The target was a DUF4440 domain-containing protein from Actinomycetes.

Target sequence: MGVKMSSGPSVAAADRDVTAVADVPRRMMEAWASNDASAFASLFAPDGTMVLPGDVFQKGVDGIREFMTKCYAGPYKGTSVFGVPIDVRFTGPDTAILITQGGVMAPGEHSVAPDKEIRATWVLGKRDGAWLVEAYHNSPVRLP

Starting minibinder sequence: MIKEILNLFAKIAKIVMKKKNKKARKELYKIWEKFLKIIKNDDDDDDKKKIVKKILKLLKKVIK

Structure prediction before any mutation:
Amino acid sequence: MGVKMSSGPSVAAADRDVTAVADVPRRMMEAWASNDASAFASLFAPDGTMVLPGDVFQKGVDGIREFMTKCYAGPYKGTSVFGVPIDVRFTGPDTAILITQGGVMAPGEHSVAPDKEIRATWVLGKRDGAWLVEAYHNSPVRLP
Amino acid sequence: MIKEILNLFAKIAKIVMKKKNKKARKELYKIWEKFLKIIKNDDDDDDKKKIVKKILKLLKKVIK
Repeated sequence: MGVKMSSGPSVAAADRDVTAVADVPRRMMEAWASNDASAFASLFAPDGTMVLPGDVFQKGVDGIREFMTKCYAGPYKGTSVFGVPIDVRFTGPDTAILITQGGVMAPGEHSVAPDKEIRATWVLGKRDGAWLVEAYHNSPVRLP
Repeated sequence: MIKEILNLFAKIAKIVMKKKNKKARKELYKIWEKFLKIIKNDDDDDDKKKIVKKILKLLKKVIK
């Protein structure tokens, strides 16, 4: 019914939120391909958290940037990442949970090795019109 | 419409990523990249229909 078209949520506005949420993993892949720690950290909310296997817990954009700077100077130098969504939920107008599967690819690799695959949970929040990572957490798909 | 397509993609991606099939995973990649381009350009219903067809065709190949 078109009775309240001007006062109801528009298809374009809802589509922009879905587009923005779907695009977050691509933005991470883009930042990683350039090994750009600042771009990577900017995906996160100012108080966002990143939890990774191996006793990694970073909170805040500065901490995440510093951590990723060291990674790109060391074990992740020249690497890229791949990930696709395998589940997407909007839990409110400004909140989404995204599950991705993928992983890190060494220089010259064209796919993620099966024993290197990870599954990640992304808690996304909309702040001031931008979708940011509130919390990122991943784990290996295969047991160690 | 875009949300429904994203949900369909995610369901199929979950199935594909459980398989040890590099060819199917590469095809999933290509579909994902095309989907993101289509939804950023909006107002292209024919391209959205094509993406749905590609997703379903990939599912058919994988469960074969």

All structures and effects on binding described here were predicted by computation, and none was measured.

The first mutant combined L6Y, K14Y, Y29V and I39L and ranked far worse than the starting design, which remained the template. In binder helix 1, L6 had rested against target A22 and V88; tyrosine also reached target V18, P85 and L98. The other mutated positions kept their partners, but binder W32 and L36 lost target A22, and binder K3 lost target F90. The larger Y6 may have eased helix 2 away from the surface, although its effect was not isolated.

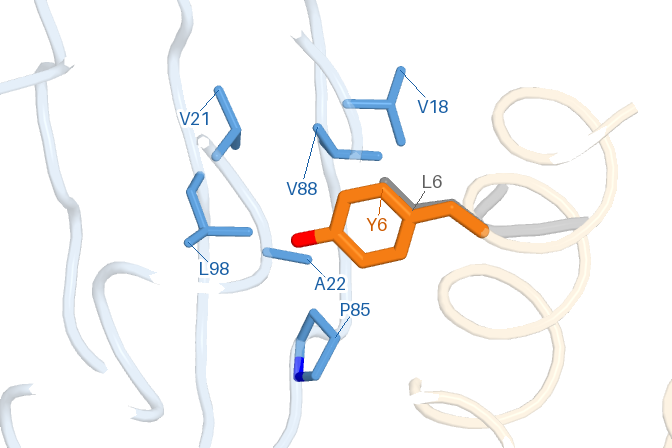
L6Y among target V18, A22, P85, V88 and L98, with the old side chain in gray, the new one in orange and target residues in blue. These views use one predicted model apiece and draw its polar contacts as dashes; the description keeps to bonds found in a majority of the models.

A13R alone was predicted to be very harmful. In helix 1, A13 had only grazed target V84, P85 and I86, and with arginine the binder could not be placed reliably. A long, charged side chain probably fitted poorly beside this hydrophobic stretch of strand.

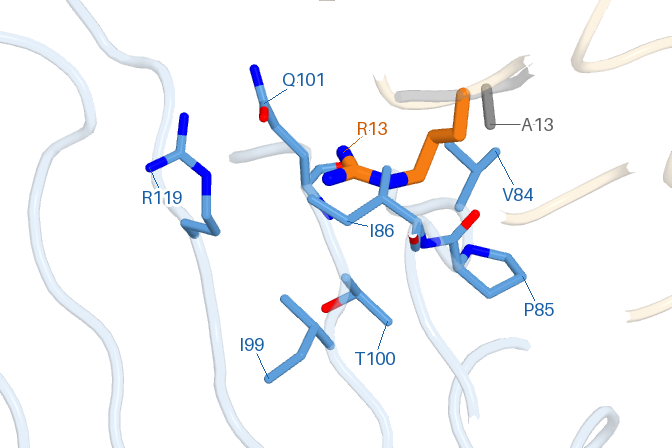
A13R laid onto the template's pose, near target V84, P85, I86, Q101 and R119.

A mutant carrying F9L, M17E, L36G and K40N was predicted to bind far more weakly. In the template, F9 and M17 of helix 1 shared target V84, while in helix 2, L36 lay against target A22 and R26 and K40 formed a salt bridge with target D23. The mutant gave no dependable model of the complex. Loss of nonpolar surface, loss of the charge pair and a helix-destabilizing glycine were all plausible causes.

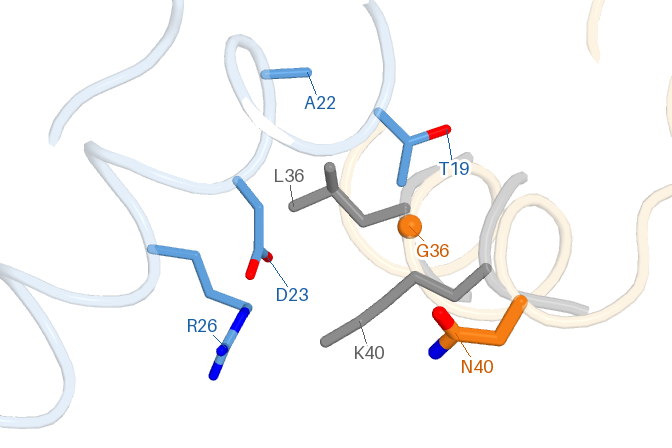
K40N and L36G superimposed on the template's pose, with target T19, A22, D23 and R26.

W32Y ranked better and became the template. The tryptophan in helix 2 had made nonpolar contacts with target A22, V84 and P85. Tyrosine kept the P85 contact and formed hydrogen bonds to the backbone of target A22 and R26. Binder M17, Y29 and L36 gained contacts with target F82, M29 and D23, respectively, while binder F9 lost target P85. The smaller ring, with a hydroxyl at its tip, apparently suited the space between the target's helix and strand and let neighboring residues settle in.

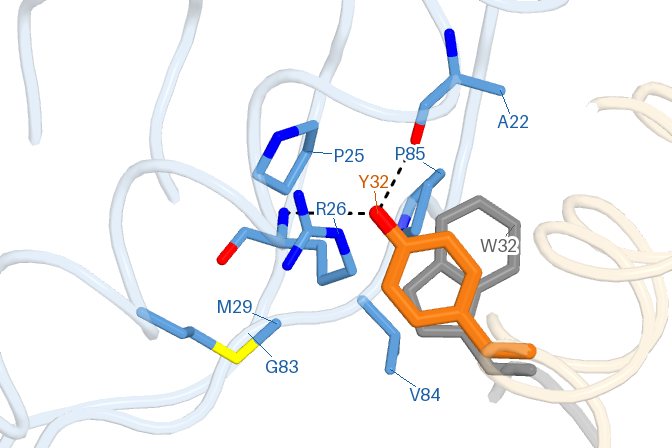
W32Y with target A22, R26, M29, V84 and P85.

On the new template, N7L was predicted to be harmless but no improvement, and it was not kept. Leucine turned a glancing contact between helix 1 and target V88 into a fuller one. The added nonpolar contact seemed to count for little at this position.

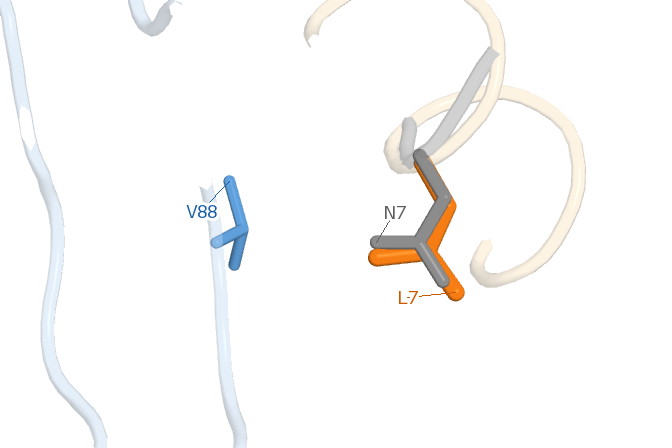
N7L beside target V88.

E33Y likewise ranked about the same as the template and was set aside. Neither glutamate nor tyrosine at this helix 2 position engaged the target consistently, which probably explained the result. The adjacent binder Y32 picked up target P25 and M29 without evident benefit.

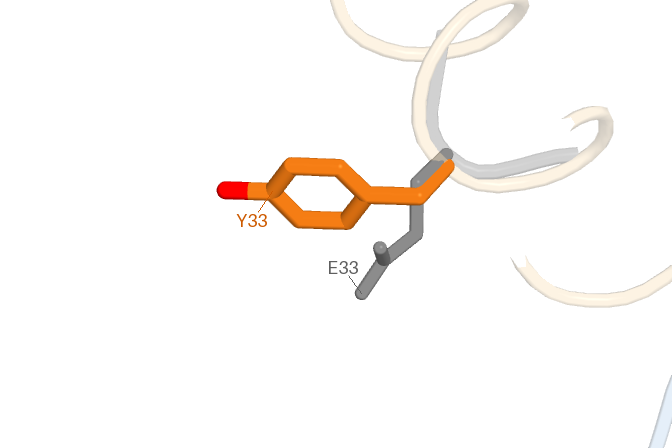
E33Y, with no target residue near enough to be drawn.

Together, K3S, L6I, N7K and A10F, all in helix 1, were expected to hurt binding severely. S3 exchanged the lysine's contacts with target V18 and F90 for hydrogen bonds to target D15. I6 kept target V18 but lost A22 and V88, K7 found no stable partner, and binder I2 lost target V18. F10 added target P85 and V88 to the alanine's partners, I86 and D87. The gains may have failed to offset the lost packing near the binder's N terminus, but no single mutation could be blamed.

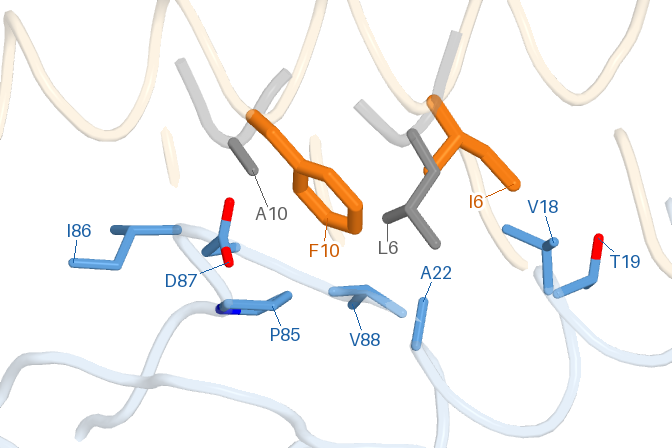
A10F and L6I with target V18, A22, P85, I86, D87 and V88.

The A10T mutation left the ranking essentially unchanged and was not adopted. Threonine preserved the contacts with target I86 and D87 and extended to P85. The site appeared to have room for a small, polar branch without rewarding it.

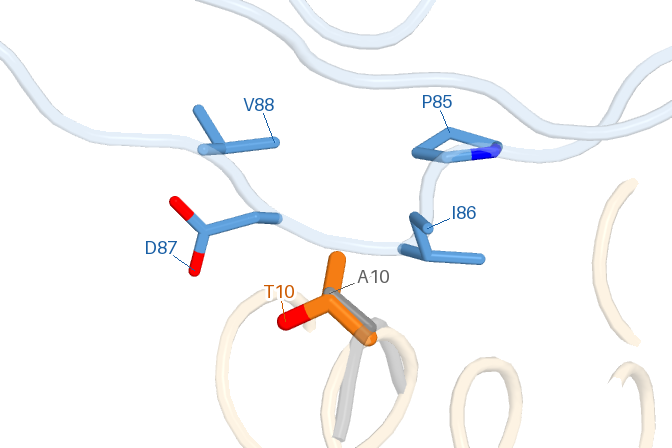
A10T against target P85, I86, D87 and V88.

The combination of I2V, K22P, I39T and K48R was predicted to bind more tightly, and all four mutations joined W32Y in the template. V2 retained the isoleucine's contacts with target D15 and V18. P22 sat more fully against target loop residue S111 than lysine had, near the start of helix 2, where proline is generally tolerated. T39 stayed against target T19 and added a hydrogen bond that isoleucine could not make. In helix 3, where K48 had lacked a regular partner, R48 formed a salt bridge with target D15. Binder L28 also gained target V84, while binder K3 lost target F90. The new polar pairings with the target helix offered a plausible explanation, although the credit belonged to the set as a whole.

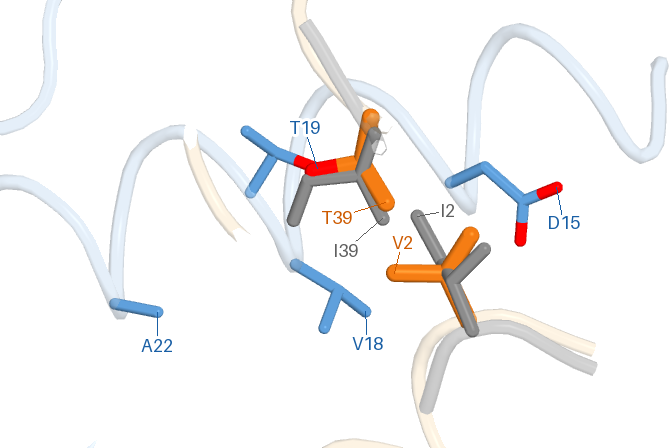
I2V and I39T with target D15, V18, T19 and A22.

Tested again on this template, E33Y ranked worse and was dropped. Tyrosine now leaned on target R26, whereas glutamate had made no lasting contact. Target V84 meanwhile gained binder Y32 and lost binder L28. A small adjustment of helix 2 might have explained why a previously neutral mutation carried a cost here, but the contacts did not settle the matter.

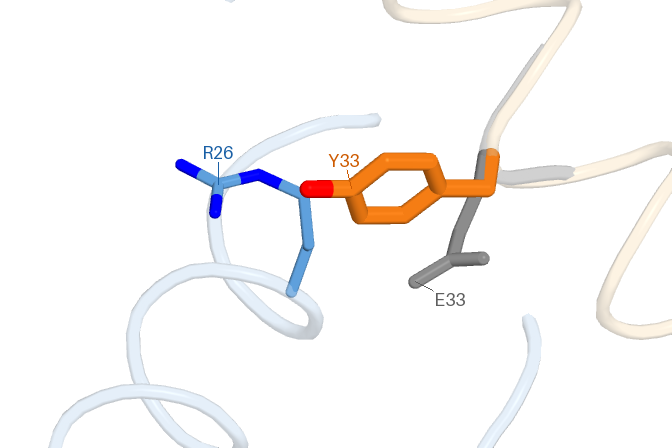
E33Y beside target R26.

The mutant with F9L, A13L, P22H and T39N ranked far worse. The binder shifted on the target, with L13 meeting target F82 and Q101 instead of the V84 to I86 stretch, and H22 meeting target H110 instead of S111. L9 only brushed target V84, and N39 lost the hydrogen bond to target T19. Despite some new contacts elsewhere, binder K3 and L6 lost target V18, and binder M17 lost target F82. Extra bulk at position 13 may have displaced helix 1, in keeping with A13R, though the other mutations could also have contributed.

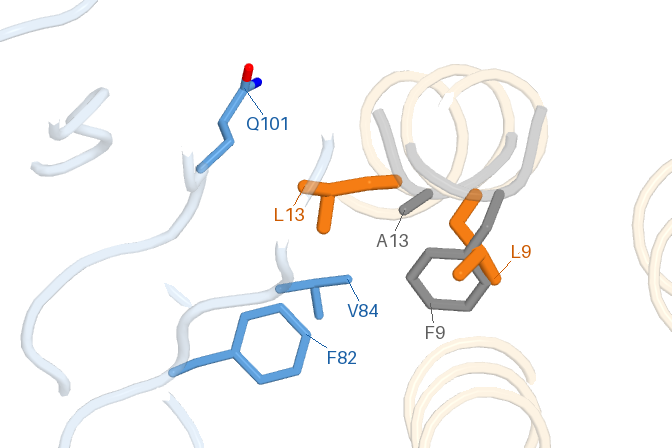
A13L and F9L near target F82, V84 and Q101, with the old binder laid onto the new pose.

L36E was predicted to be strongly harmful on its own. Glutamate occupied the leucine's place against target A22, D23 and R26 and even formed a hydrogen bond to the D23 backbone. However, it also brought a negative charge close to that acidic residue, and binder M17 lost its backbone hydrogen bond to target Q101. Charge repulsion and the cost of partly burying a carboxylate probably outweighed the new bond.

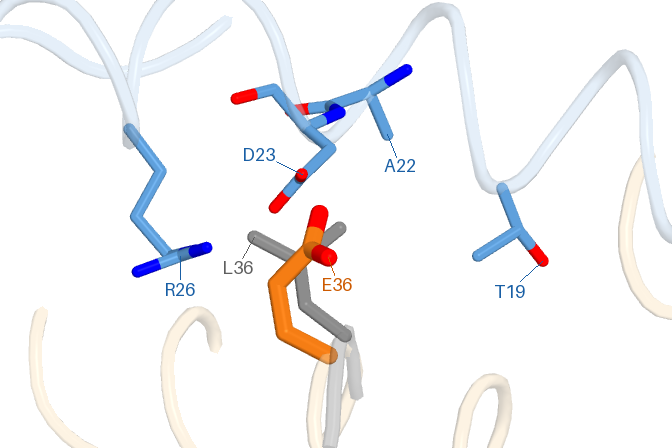
L36E with target T19, A22, D23 and R26.

Much weaker binding was also predicted for T39Y. Tyrosine still touched target T19 but no longer formed a hydrogen bond with it. Both side chains carry a hydroxyl, so the result suggested that its placement mattered: threonine held it near the backbone, whereas the aromatic ring was probably too long and bulky for the site.

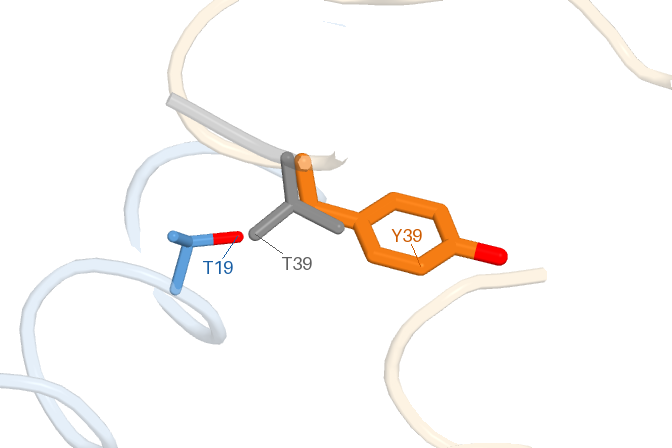
T39Y beside target T19.

Introduced together, V2Y, K14E, M17H and P22H were expected to hurt greatly. No bound arrangement could be modelled with confidence, so only the template's contacts offered clues. There, V2 met target D15 and V18, K14 skimmed target I86, and P22 met target S111. M17 spanned target F82, V84 and Q101, a partly hydrophobic patch that may have favored flexible methionine over polar histidine, but the effects could not be separated.

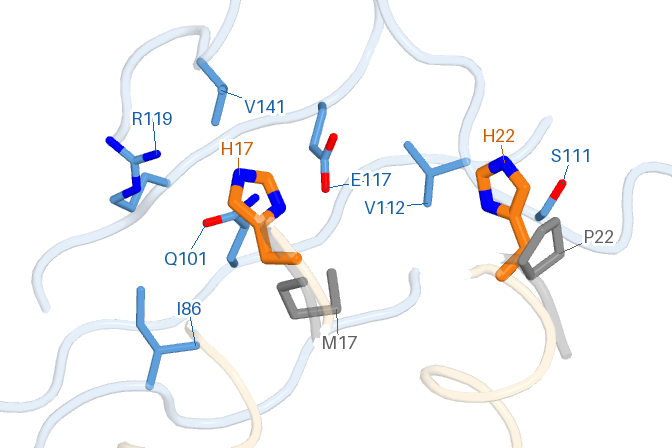
M17H and P22H overlaid on the template's pose, near target I86, Q101, S111 and E117.

When repeated on the current template, A10T was again predicted to be harmless, with no gain, and alanine was retained. Threonine once more added target P85 to the contacts with I86 and D87. Agreement across both backgrounds supported the view that this position tolerated a modest increase in size.

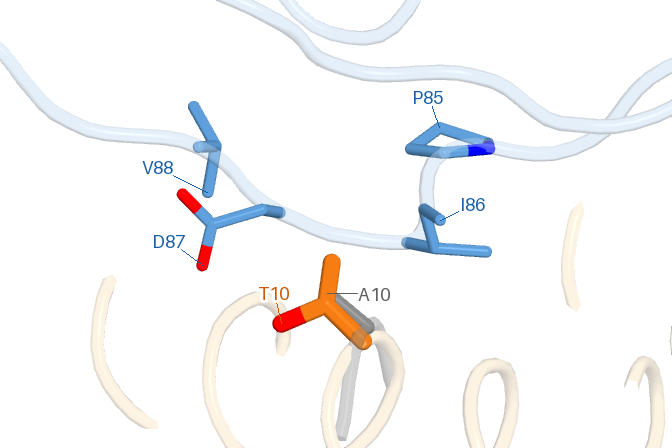
A10T alongside target P85, I86, D87 and V88.

A mutant bearing F9L, A13Y, Y32Q and K40H ranked far worse than the template. Its position on the target was too uncertain to assign contacts. The mutations removed the F9 ring from target V84, the Y32 side chain that bonded to the target helix, and the K40 side chain that paired with target D23. They also placed a large ring at position 13. Any of these changes could have been damaging.

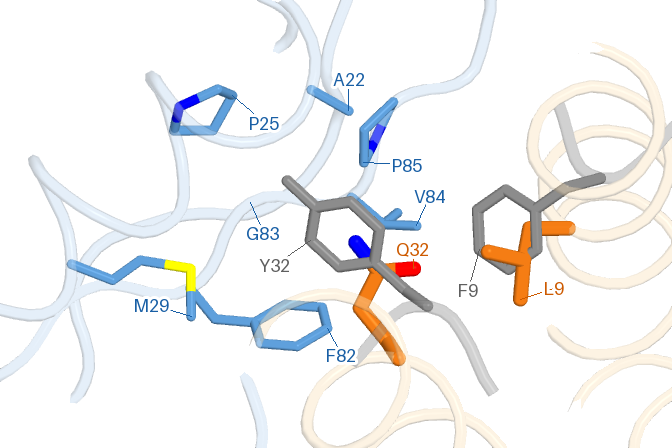
Y32Q and F9L with target A22, P25, M29, F82, V84 and P85.

F9Y was expected neither to help nor to hurt, and it was not carried forward. Phenylalanine had rested on target V84, while tyrosine made only light contact with target V84 and P85. Close packing there seemed dispensable, at least while the side chain remained aromatic.

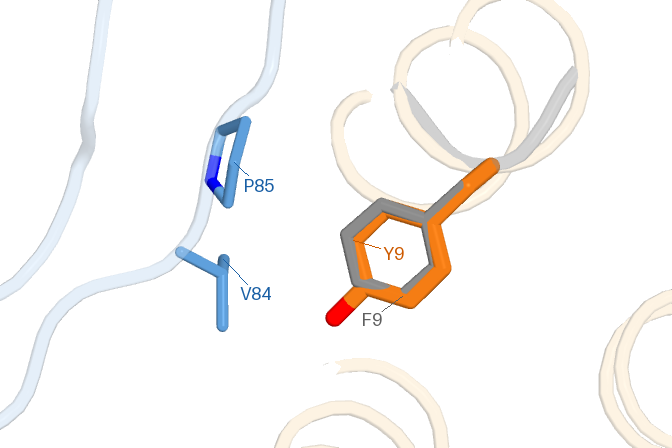
F9Y near target V84 and P85.

The best design overall carried I2V, K22P, W32Y, I39T and K48R. It ranked far better than the starting design, and its interface was predicted with confidence.

Final minibinder sequence: MVKEILNLFAKIAKIVMKKKNPKARKELYKIYEKFLKITKNDDDDDDRKKIVKKILKLLKKVIK

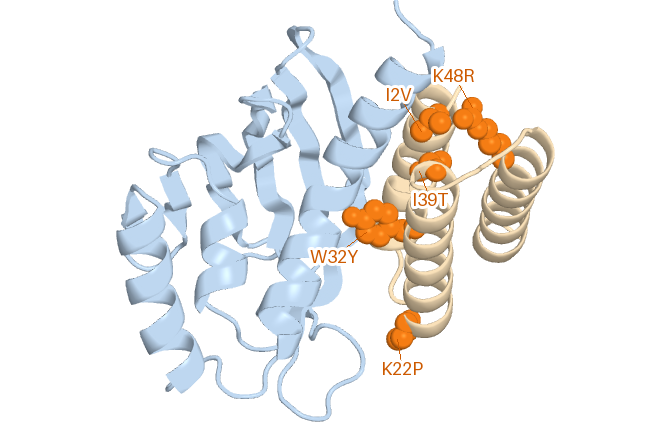
The whole final complex, with the target in pale blue, the binder in pale orange and side chains that differ from the start as orange spheres.

Overall, the predictions favored a binder that covered the target's strand from F82 to V88 with largely nonpolar side chains and met the adjacent target helix with both packing and well-placed polar groups. In binder helix 1, V2, K3 and L6 gathered around target V18, with L6 also reaching A22 and V88. An aromatic residue at 9, alanine or threonine at 10, alanine at 13 and methionine at 17 suited the strand. In helix 2, the clearest single preference was for tyrosine over tryptophan at 32, linking target P85 to the helix backbone, with binder L28 and Y29 covering target V84, F82 and M29 nearby. Position 36 favored leucine over glutamate, and position 39 favored a short, hydrogen-bonding threonine over tyrosine. Around this core, binder P22 met a target loop, and the basic R25, K40 and R48 paired with target E117, D23 and D15, respectively, although none of these was tested alone.

The predictions most clearly disfavored arginine at binder position 13, a negative charge at 36 and a bulky ring at 39, while tyrosine at 33 was neutral at best. Other large residues at 13, and replacements of L6 or M17, appeared only in poorly ranked combinations and were therefore less certain hazards. Added contact alone did not reliably improve a design; the favored mutants gained hydrogen bonds or a salt bridge while keeping most of the existing packing.